# Side-chain swaps in a minibinder against chalcone–flavanone isomerase 2

The target is chalcone–flavanone isomerase 2 from Arabidopsis thaliana.

Target sequence: MPLPSVTPLHVDAFTFPPAVESPASHKRLFLGGAGKFVIVTVIGVYLEAMALPSISAKWKGKNAKELTESVPFFRQLVTGEFEKLARVTMKKRLTGIQYSEKVVENCEEIMKASGKYTRSEAKAIDQFLMVFKNQDFPPGSSIIFAICPKGSLTIAFSKEERVPKTGKAVIKNKLLGEAVLESMIGKNGVSPATRKSLAERLSKLMNKKDPYNEANVNVATKN

Starting binder: MSKEDKKELEDRNLDRNYKYTQAYNAIMRNSKTPEEEIAGLKALLKKMEKEKPDEDLRELMEETRKKIRELEQ

Structure prediction before any mutation:
Amino acid sequence: MPLPSVTPLHVDAFTFPPAVESPASHKRLFLGGAGKFVIVTVIGVYLEAMALPSISAKWKGKNAKELTESVPFFRQLVTGEFEKLARVTMKKRLTGIQYSEKVVENCEEIMKASGKYTRSEAKAIDQFLMVFKNQDFPPGSSIIFAICPKGSLTIAFSKEERVPKTGKAVIKNKLLGEAVLESMIGKNGVSPATRKSLAERLSKLMNKKDPYNEANVNVATKN
Amino acid sequence: MSKEDKKELEDRNLDRNYKYTQAYNAIMRNSKTPEEEIAGLKALLKKMEKEKPDEDLRELMEETRKKIRELEQ
């Protein structure tokens, strides 16, 4: 499956390249969208190529505003049968404890609201906190979440704004992986800007005649 | 100030500042027009200005001012 051709995004002082290689699957993923969580991080969300035909089946023809406001559209992005990757690059220094406790607070709320929270999710949260316990994240360093549709969350760290080749840890819990992404781009996520960017870029991609043609992509993103 | 007291203050400020980022995001999320967003951000800025700021809160206030300027263009 060819990778959709997209342009890079620049968010504050940071750049999100148009494609990255997943540290989990080693597949090339395309940049769906990026934005900031004000003063804290910049977030880029990458998608497997199969995401485009998958979402197009139901959502082709919708404009950016309709998609931005659509809970079902973002629910499909979060739960769809394709890999998602978030690169979270720090604008400010946070310890692993500071970062992970806030993420867990948001993820627990999401998972409990779903009605599917069990002891398995509690154990996955403990694993998540342990991965971050001894980490420190200076400005410009990155946390990578690779979310496999089969239910694995791969976590990787980089001292720079890039996606490393290998993961640090794997947590086998589907609901946690979904909650991590939902906490960023969901209706009440920490980055409405990233949510809006995804809606804008995916709307344009779905409505292109040939989304794999680099010339068409350049016209769509130059503005 | 002891090492423990300094850490407690930093934790309280981190929690406070996070609540302000949540409020900022809620304004962006829920405003229906640029005019409504500007008004919400100006009100939030006034609340932040009443706090004893740390470096992070000063940055959030400046980001809020910057956003207001962008919307007024």
């Amino acid at each position: 499956m060819p990778l959709p051709s997209v342009t890079p995004l620049h968010v504050d002082a940071f750049t999100f390249p148009p494609a990255v290689e997943s540290p989990a699957s080693h597949k090339r993923l395309f940049l769906g969208g990026a934005g900031k969580f004000v003063i804290v991080t910049v977030i880029g969300v990458y998608l497997e190529a199969m995401a485009l035909p998958s979402i197009s089946a139901k959502w082709k023809g919708k404009n950016a505003k309709e998609l931005t406001e659509s809970v079902p559209f973002f629910r499909q992005l979060v739960t769809g049968e394709f890999e998602k990757l978030a690169r979270v690059t720090m604008k400010k220094r946070l310890t692993g404890i500071q970062y992970s406790e806030k993420v867990v607070e948001n993820c627990e709320e999401i998972m409990k609201a779903s009605g599917k929270y069990t002891r398995s999710e509690a154990k996955a949260i403990d694993q998540f906190l342990m991965v971050f316990k001894n980490q420190d994240f200076p400005p410009g360093s990155s946390i990578i979440f690779a979310i496999c549709p089969k239910g694995s969350l791969t976590i990787a760290f980089s001292k720079e704004e890039r996606v490393p080749k290998t993961g640090k840890a794997v947590i086998k819990n589907k609901l946690l992986g979904e909650a991590v992404l939902e906490s960023m781009i969901g209706k009440n996520g920490v980055s409405p800007a990233t949510r809006k960017s995804l809606a804008e870029r995916l709307s344009k991609l779905m409505n292109k005649k040939d989304p794999y043609n680099e010339a068409n992509v350049n016209v769509a993103t130059k503005n | 100030m002891s090492k423990e007291d300094k850490k407690e203050l930093e934790d309280r400020n981190l929690d406070r500042n996070y609540k302000y980022t949540q409020a900022y995001n809620a304004i962006m999320r829920n405003s229906k027009t640029p005019e409504e967003e500007i008004a919400g951000l100006k009100a939030l800025l006034k609340k932040m200005e009443k706090e004893k700021p740390d470096e992070d809160l000063r940055e959030l206030m400046e980001e809020t001012r910057k956003k207001i300027r962008e919307l007024e263009q």

All structures and changes in binding described here come from computation, not experiment.

## D to E at position 56, E to V at position 59

Predicted affinity is lower with these helix 3 swaps. The longer E56 keeps the salt bridge to target K92 and reaches target I39, but V59 only grazes I39, where glutamate rested. Over on helix 1, the binder also loses its polar links to target K102 and N106. The starting design remains the baseline.

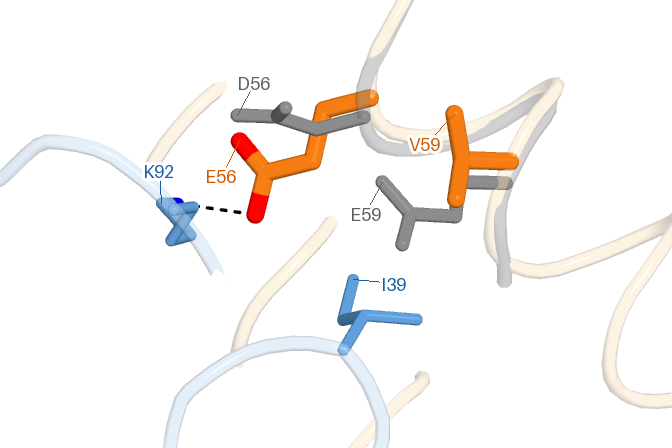
D to E at position 56 and E to V at 59, with old side chains gray, new ones orange, and target I39 and K92 blue. Each close-up shows one of several predicted models, with close polar atoms joined by dashes; a bond that most other predictions lack is treated as absent in the text.

## T to M at position 21, M to L at 28, R to K at 29

The modelled interface deteriorates with this helix 1 trio. M21 adds target V40 to threonine's contacts with F37, V38 and I39, but L28 lets go of target P192. K29 trades arginine's hydrogen bond to the target G189 backbone for bonds to K187 and N188. No single swap can be blamed.

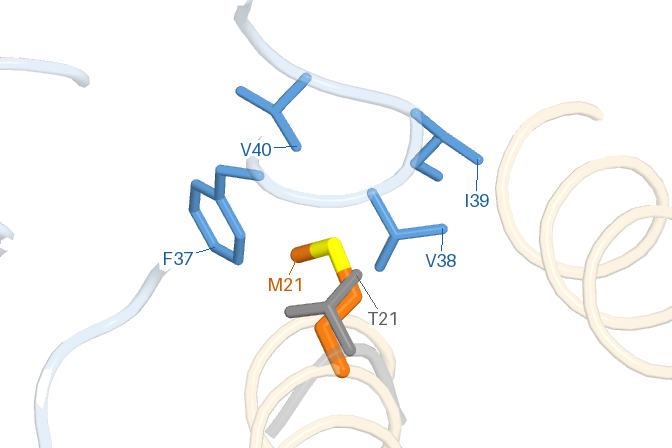
T to M at position 21, beside target F37, V38, I39 and V40.

## L to W at position 14, T to A at 21, Q to K at 22

Predicted affinity is far higher, and all three helix 1 swaps enter the baseline. Where leucine met target L94 and Q98, W14 also spans V40 and K102. A21 retains only target F37, while K22 gains a hydrogen bond to target N106 that glutamine lacked. The broad indole plausibly contributes most, since it can cover both hydrophobic residues and the aliphatic stems of polar ones, though its effect is not isolated.

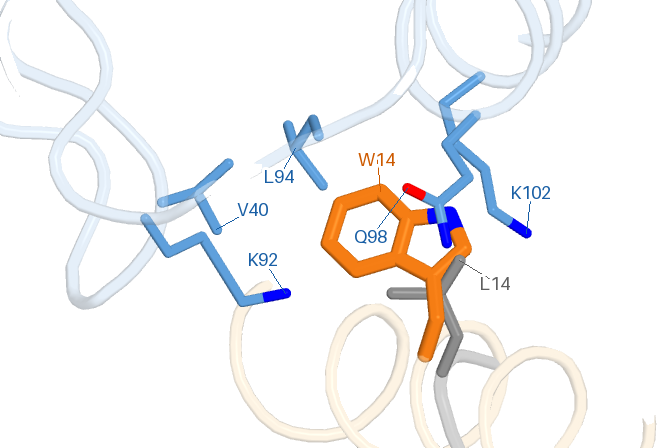
L to W at position 14, among target V40, K92, L94, Q98 and K102.

## W to E at position 14, Y to L at position 24

This pair is predicted to be strongly deleterious. The binder cannot be placed reliably, so there are no new contacts to interpret. A likely cause is the exchange of the indole for a carboxylate, which is costly to desolvate, although the helix 1 tyrosine that lay against target V38 is gone too.

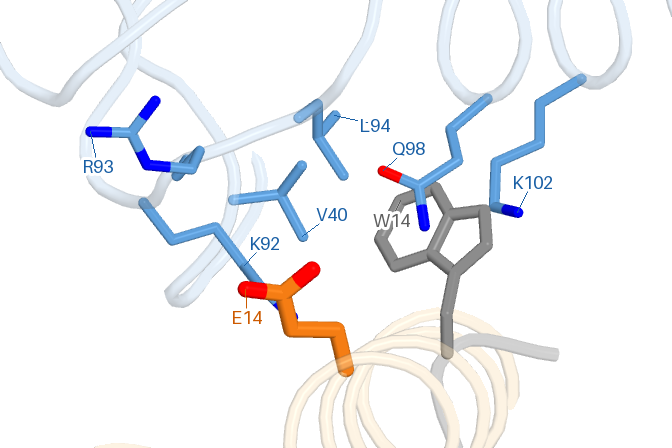
W to E at position 14, with target V40, L94, Q98 and K102.

## K to I at position 22, N to L at position 25

Predicted affinity is essentially unchanged, and the baseline stays. Hydrogen bonds to target N106 and the V190 backbone give way to nonpolar contacts: I22 meets target F37, and L25, a turn along helix 1, meets F37, V190 and P192. The added packing may roughly repay the lost bonds.

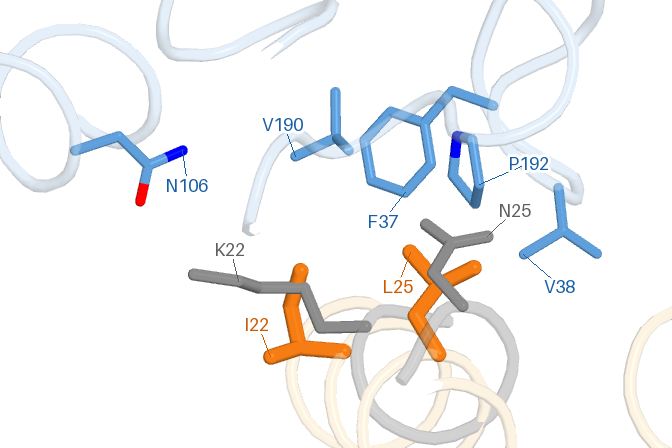
N to L at position 25 and K to I at 22, near target F37, N106, V190 and P192.

## Y to T at position 18, R to A at position 29

Here the modelled interface deteriorates. In helix 1, T18 keeps target K102 but loses tyrosine's contact with F37 and hydrogen bond to N106. A29 cannot replace arginine's bonds to the target backbone at K187 and G189. Either loss could matter, as could threonine's low helix propensity.

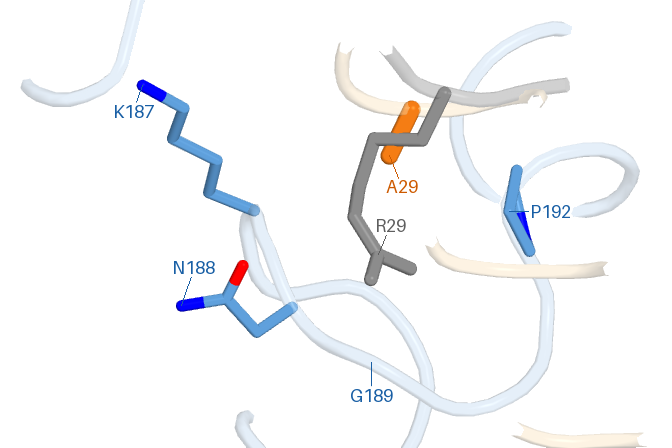
R to A at position 29, beside target K187, N188, G189 and P192.

## W to V at position 14, N to K at 17, Y to Q at 18

This variant has much lower predicted affinity. Helix 1 loses two aromatic side chains, and V14 and Q18 merely brush the surface they covered. K17 settles against target I39 and K92, where asparagine hardly reached I39, but that apparently cannot compensate. The salt bridge from binder D15 to target K102 also disappears.

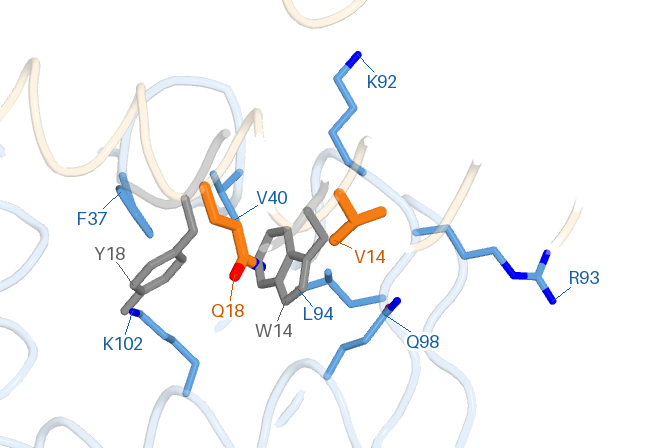
W to V at position 14 and Y to Q at 18, with target F37, V40, L94, Q98 and K102.

## W to E at position 14, R to E at 29, L to Y at 60

The modelled interface deteriorates sharply, leaving no dependable binding geometry. The swaps remove the indole, reverse the charge at position 29 and enlarge the helix 3 leucine that sat on target V38 and I39. Glutamate at 14 is again a suspect, but all three could contribute.

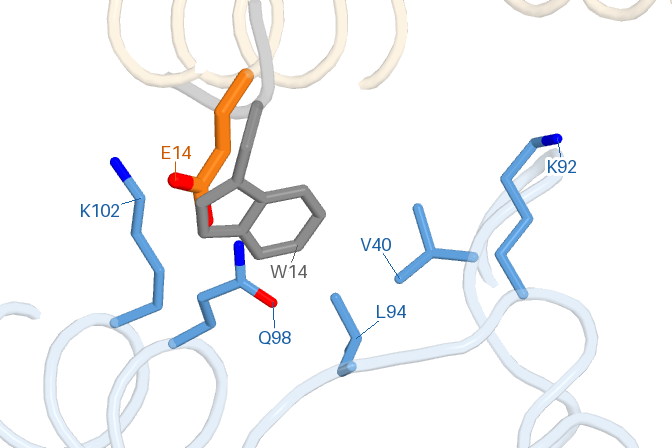
W to E at position 14, with target V40, K92, L94, Q98 and K102.

## K to Y at position 22, D to Y at position 56

Together, the tyrosines are predicted to be deleterious. Y22 leaves target N106 for V190 and the N188 backbone. Y56 lies against target I39 and K92 and bonds to the R93 backbone, but forfeits aspartate's salt bridge. Binder E55 and E59 pair with K92 instead, so the cost may lie elsewhere, perhaps in W14 slipping off target V40.

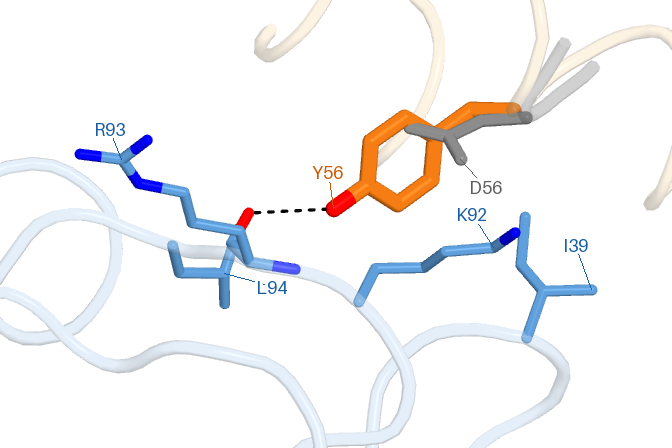
D to Y at position 56, near target I39, K92, R93 and L94.

## W to I at position 14, Y to F at 24, E to Y at 63

Predicted affinity falls steeply. Of tryptophan's target partners, I14 holds only L94, suggesting that hydrophobicity without breadth is insufficient here. F24 draws back from target V38. On helix 3, Y63 still touches target K36 and V38 but has no charge to sustain the salt bridge to K36.

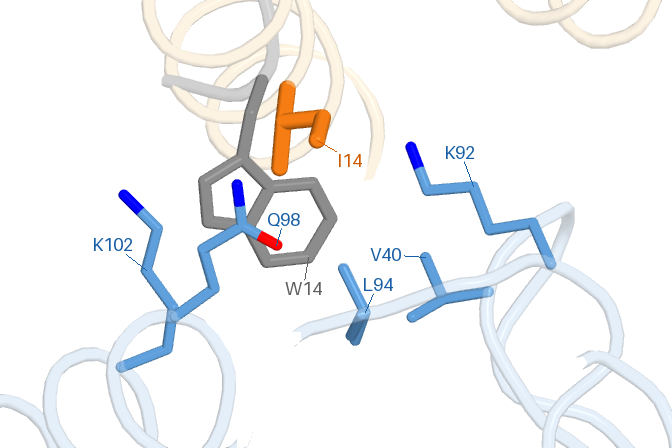
W to I at position 14, among target V40, K92, L94, Q98 and K102.

## N to M at position 17, K to W at 22, L to S at 60

The combination is predicted to be highly deleterious. M17 gains firmer contact with target I39, and W22 exchanges the bond to target N106 for packing against N188 and V190. Small, polar S60 loses target V38 and scarcely reaches I39, which may leave this hydrophobic loop poorly covered by helix 3.

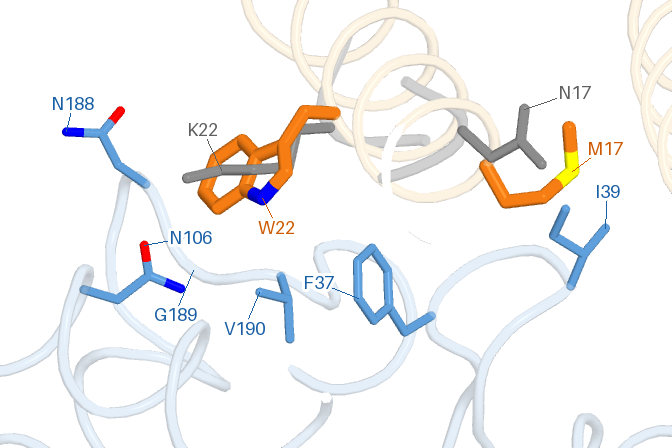
K to W at position 22 and N to M at 17, with target I39, N106, N188 and V190.

## M to E at position 28, R to A at position 29

The modelled interface improves slightly, and both swaps are carried forward. M28 has no stable partner in the baseline, whereas E28 and A29 both rest on target P192, and binder N25 adds packing against target F37 and V190. Arginine's backbone hydrogen bonds thus look dispensable, which points toward T18 as the liability in the earlier A29 variant.

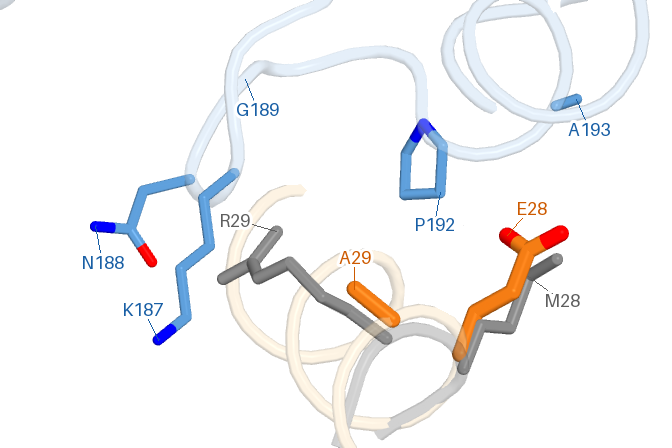
R to A at position 29 and M to E at 28, near target K187, G189 and P192.

## Y to M at position 24, L to Y at position 60

Predicted affinity is far lower than for the new baseline. M24 preserves the contact with target V38, but Y60 loses it and keeps only I39. Binder D56 and A29 also lose packing against target K92 and P192, respectively. Tyrosine may be too bulky for leucine's place, shifting the helices on the target.

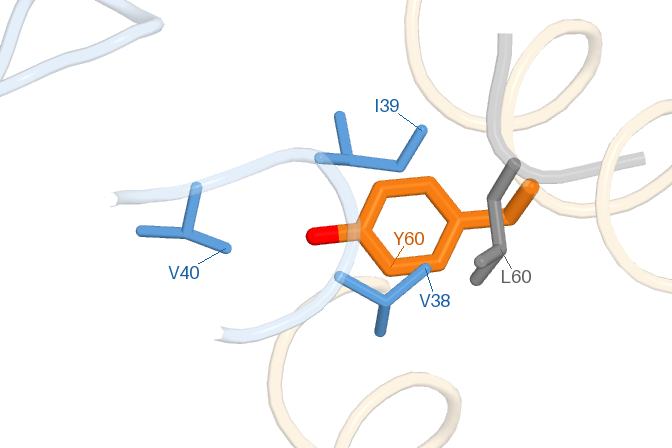
L to Y at position 60, beside target V38, I39 and V40.

## Y to N at position 18, N to A at 25, A to E at 39

This set is predicted to be beneficial and becomes the baseline. N18 keeps only target K102, and A25 stays on target V190 and P192; each gives up a hydrogen bond and contact with F37. Binder E39, on helix 2, makes no lasting target contact, like the alanine before it.

Meanwhile, W14 gains a bond to the target Q98 backbone and K22 moves onto F37. Smaller side chains may let helix 1 seat better, but the contacts do not clearly explain the gain.

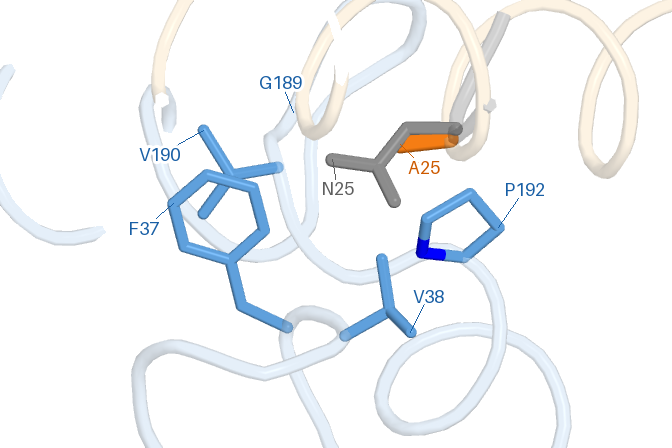
N to A at position 25, with target F37, V190 and P192.

## W to Y at position 14, N to I at 18, E to F at 59

The modelled interface deteriorates. Y14 retains target L94, Q98 and K102 but loses V40 and the backbone hydrogen bond, so the smaller ring seems only a partial substitute. I18 shifts from target K102 to F37 and V40, while F59 simply takes over glutamate's contact with target I39.

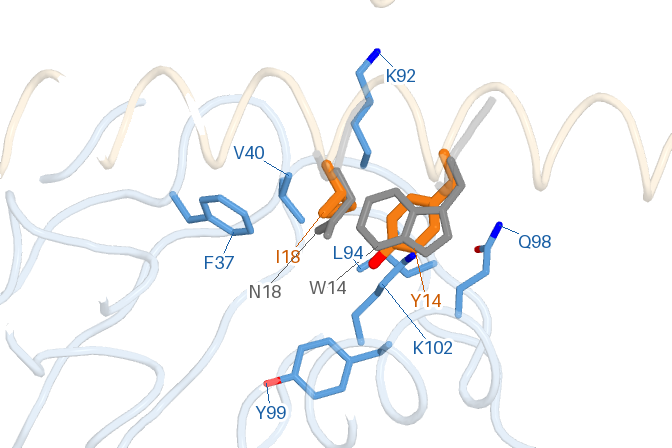
W to Y at position 14 and N to I at 18, among target F37, V40, L94, Q98 and K102.

## N to Y at position 18, Y to M at position 24

These swaps are predicted to be neutral and are not kept. Y18 recovers target F37 and N106, but W14 loses its backbone bond and K22 leaves F37, possibly an even trade. M24 touches target V38 as tyrosine did. Its apparent tolerance here casts more suspicion on Y60 in the earlier pairing.

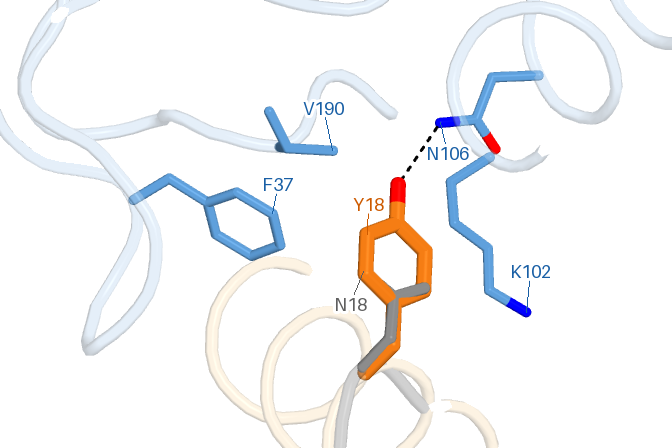
N to Y at position 18, near target F37, K102, N106 and V190.

## A to V at position 25, E to F at 28, D to W at 56

A large drop in predicted affinity follows. V25 has the same partners as alanine, and F28 adds target T68 to P192. W56 lies against target I39 and K92 without the salt bridge, and binder D15 and K22 lose their polar links to target K102 and N106. The extra bulk probably displaces the binder.

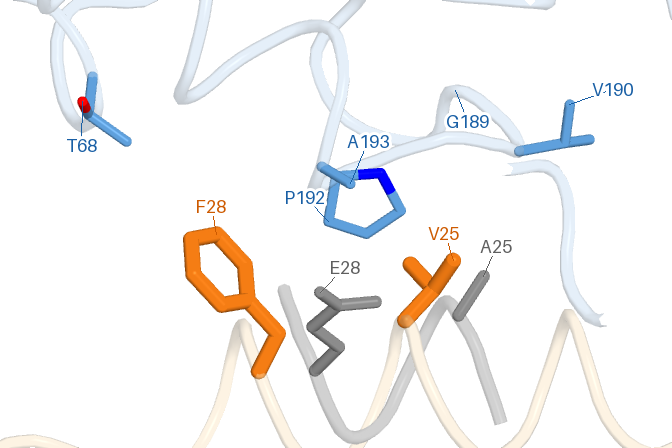
A to V at position 25 and E to F at 28, beside target T68, V190 and P192.

## W to E at position 14, N to Q at 18, K to A at 22

The modelled interface deteriorates severely. E14 hydrogen-bonds to target Q98 but abandons V40, L94 and K102. Q18 only skims K102, and A22 loses target N106 and nearly all contact with F37. With the D15 salt bridge gone as well, successive turns of helix 1 appear to lose their hold.

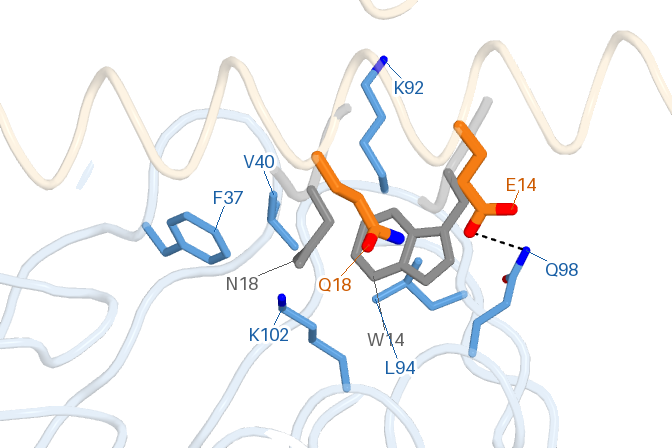
W to E at position 14 and N to Q at 18, with target F37, V40, L94, Q98 and K102.

## N to Y at position 18, A to G at position 29

Predicted affinity hardly moves, so the baseline stands. Y18 again regains target F37 and N106 while W14 loses its bond to the target Q98 backbone. G29 gives up alanine's contact with target P192, but its backbone bonds to target R195. Gains and losses seem to cancel.

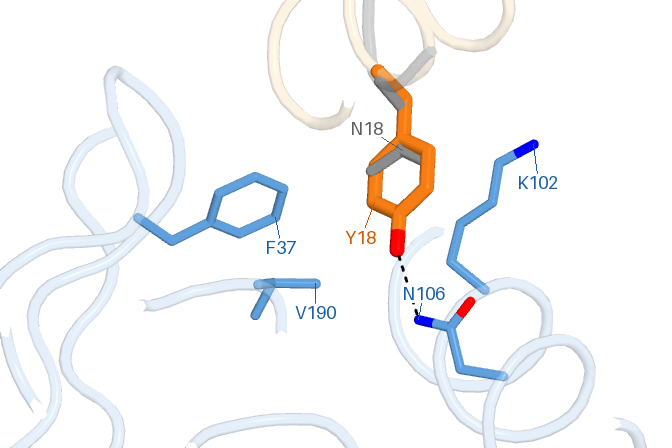
N to Y at position 18, beside target F37, K102, N106 and V190.

## What the predictions favor

The best design is the variant that introduces N18, A25 and E39, carrying W14, A21, K22, E28 and A29 from earlier baselines. Its predicted affinity is far higher than the starting design's, and its interface is modelled with confidence.

Final binder: MSKEDKKELEDRNWDRNNKYAKAYAAIEANSKTPEEEIEGLKALLKKMEKEKPDEDLRELMEETRKKIRELEQ

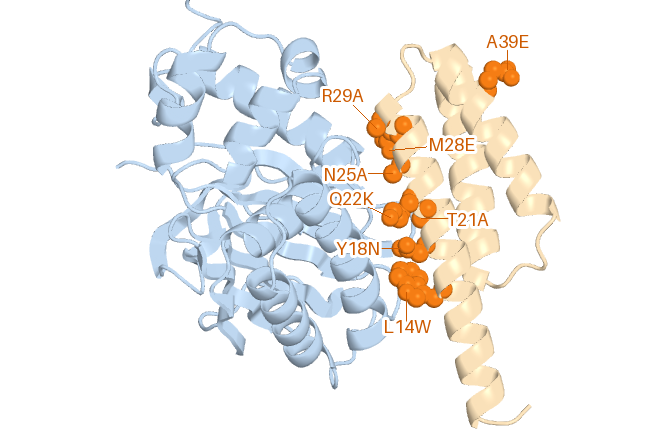
The final complex, with the target pale blue, the binder pale orange and side chains that differ from the start as orange spheres.

Above all, the predictions favor tryptophan at binder position 14, spanning target V40, L94, Q98 and K102. Every variant replacing it fares worse, with the tyrosine variant suffering least, although other swaps always accompany the change. Beside it, binder D11 hydrogen-bonds to Q98 and D15 pairs with K102.

Further along helix 1, the favored design uses alanines at 21, 25 and 29 against target F37, V190 and P192, with binder K22 reaching target N106 and E28 resting on P192. Position 18 appears to accept asparagine or tyrosine, and position 24 tyrosine or methionine. On helix 3, the preference is for leucine at 60 against target V38 and I39, flanked by binder D56 and E63, which pair with target K92 and K36.

The models disfavor combinations that put a small or acidic residue at 14, serine or tyrosine at 60, or aromatic rings in place of the helix 3 acids. A bulkier side chain that finds new neighbors often comes with lost contacts elsewhere, so each swap is best judged across the whole modelled interface.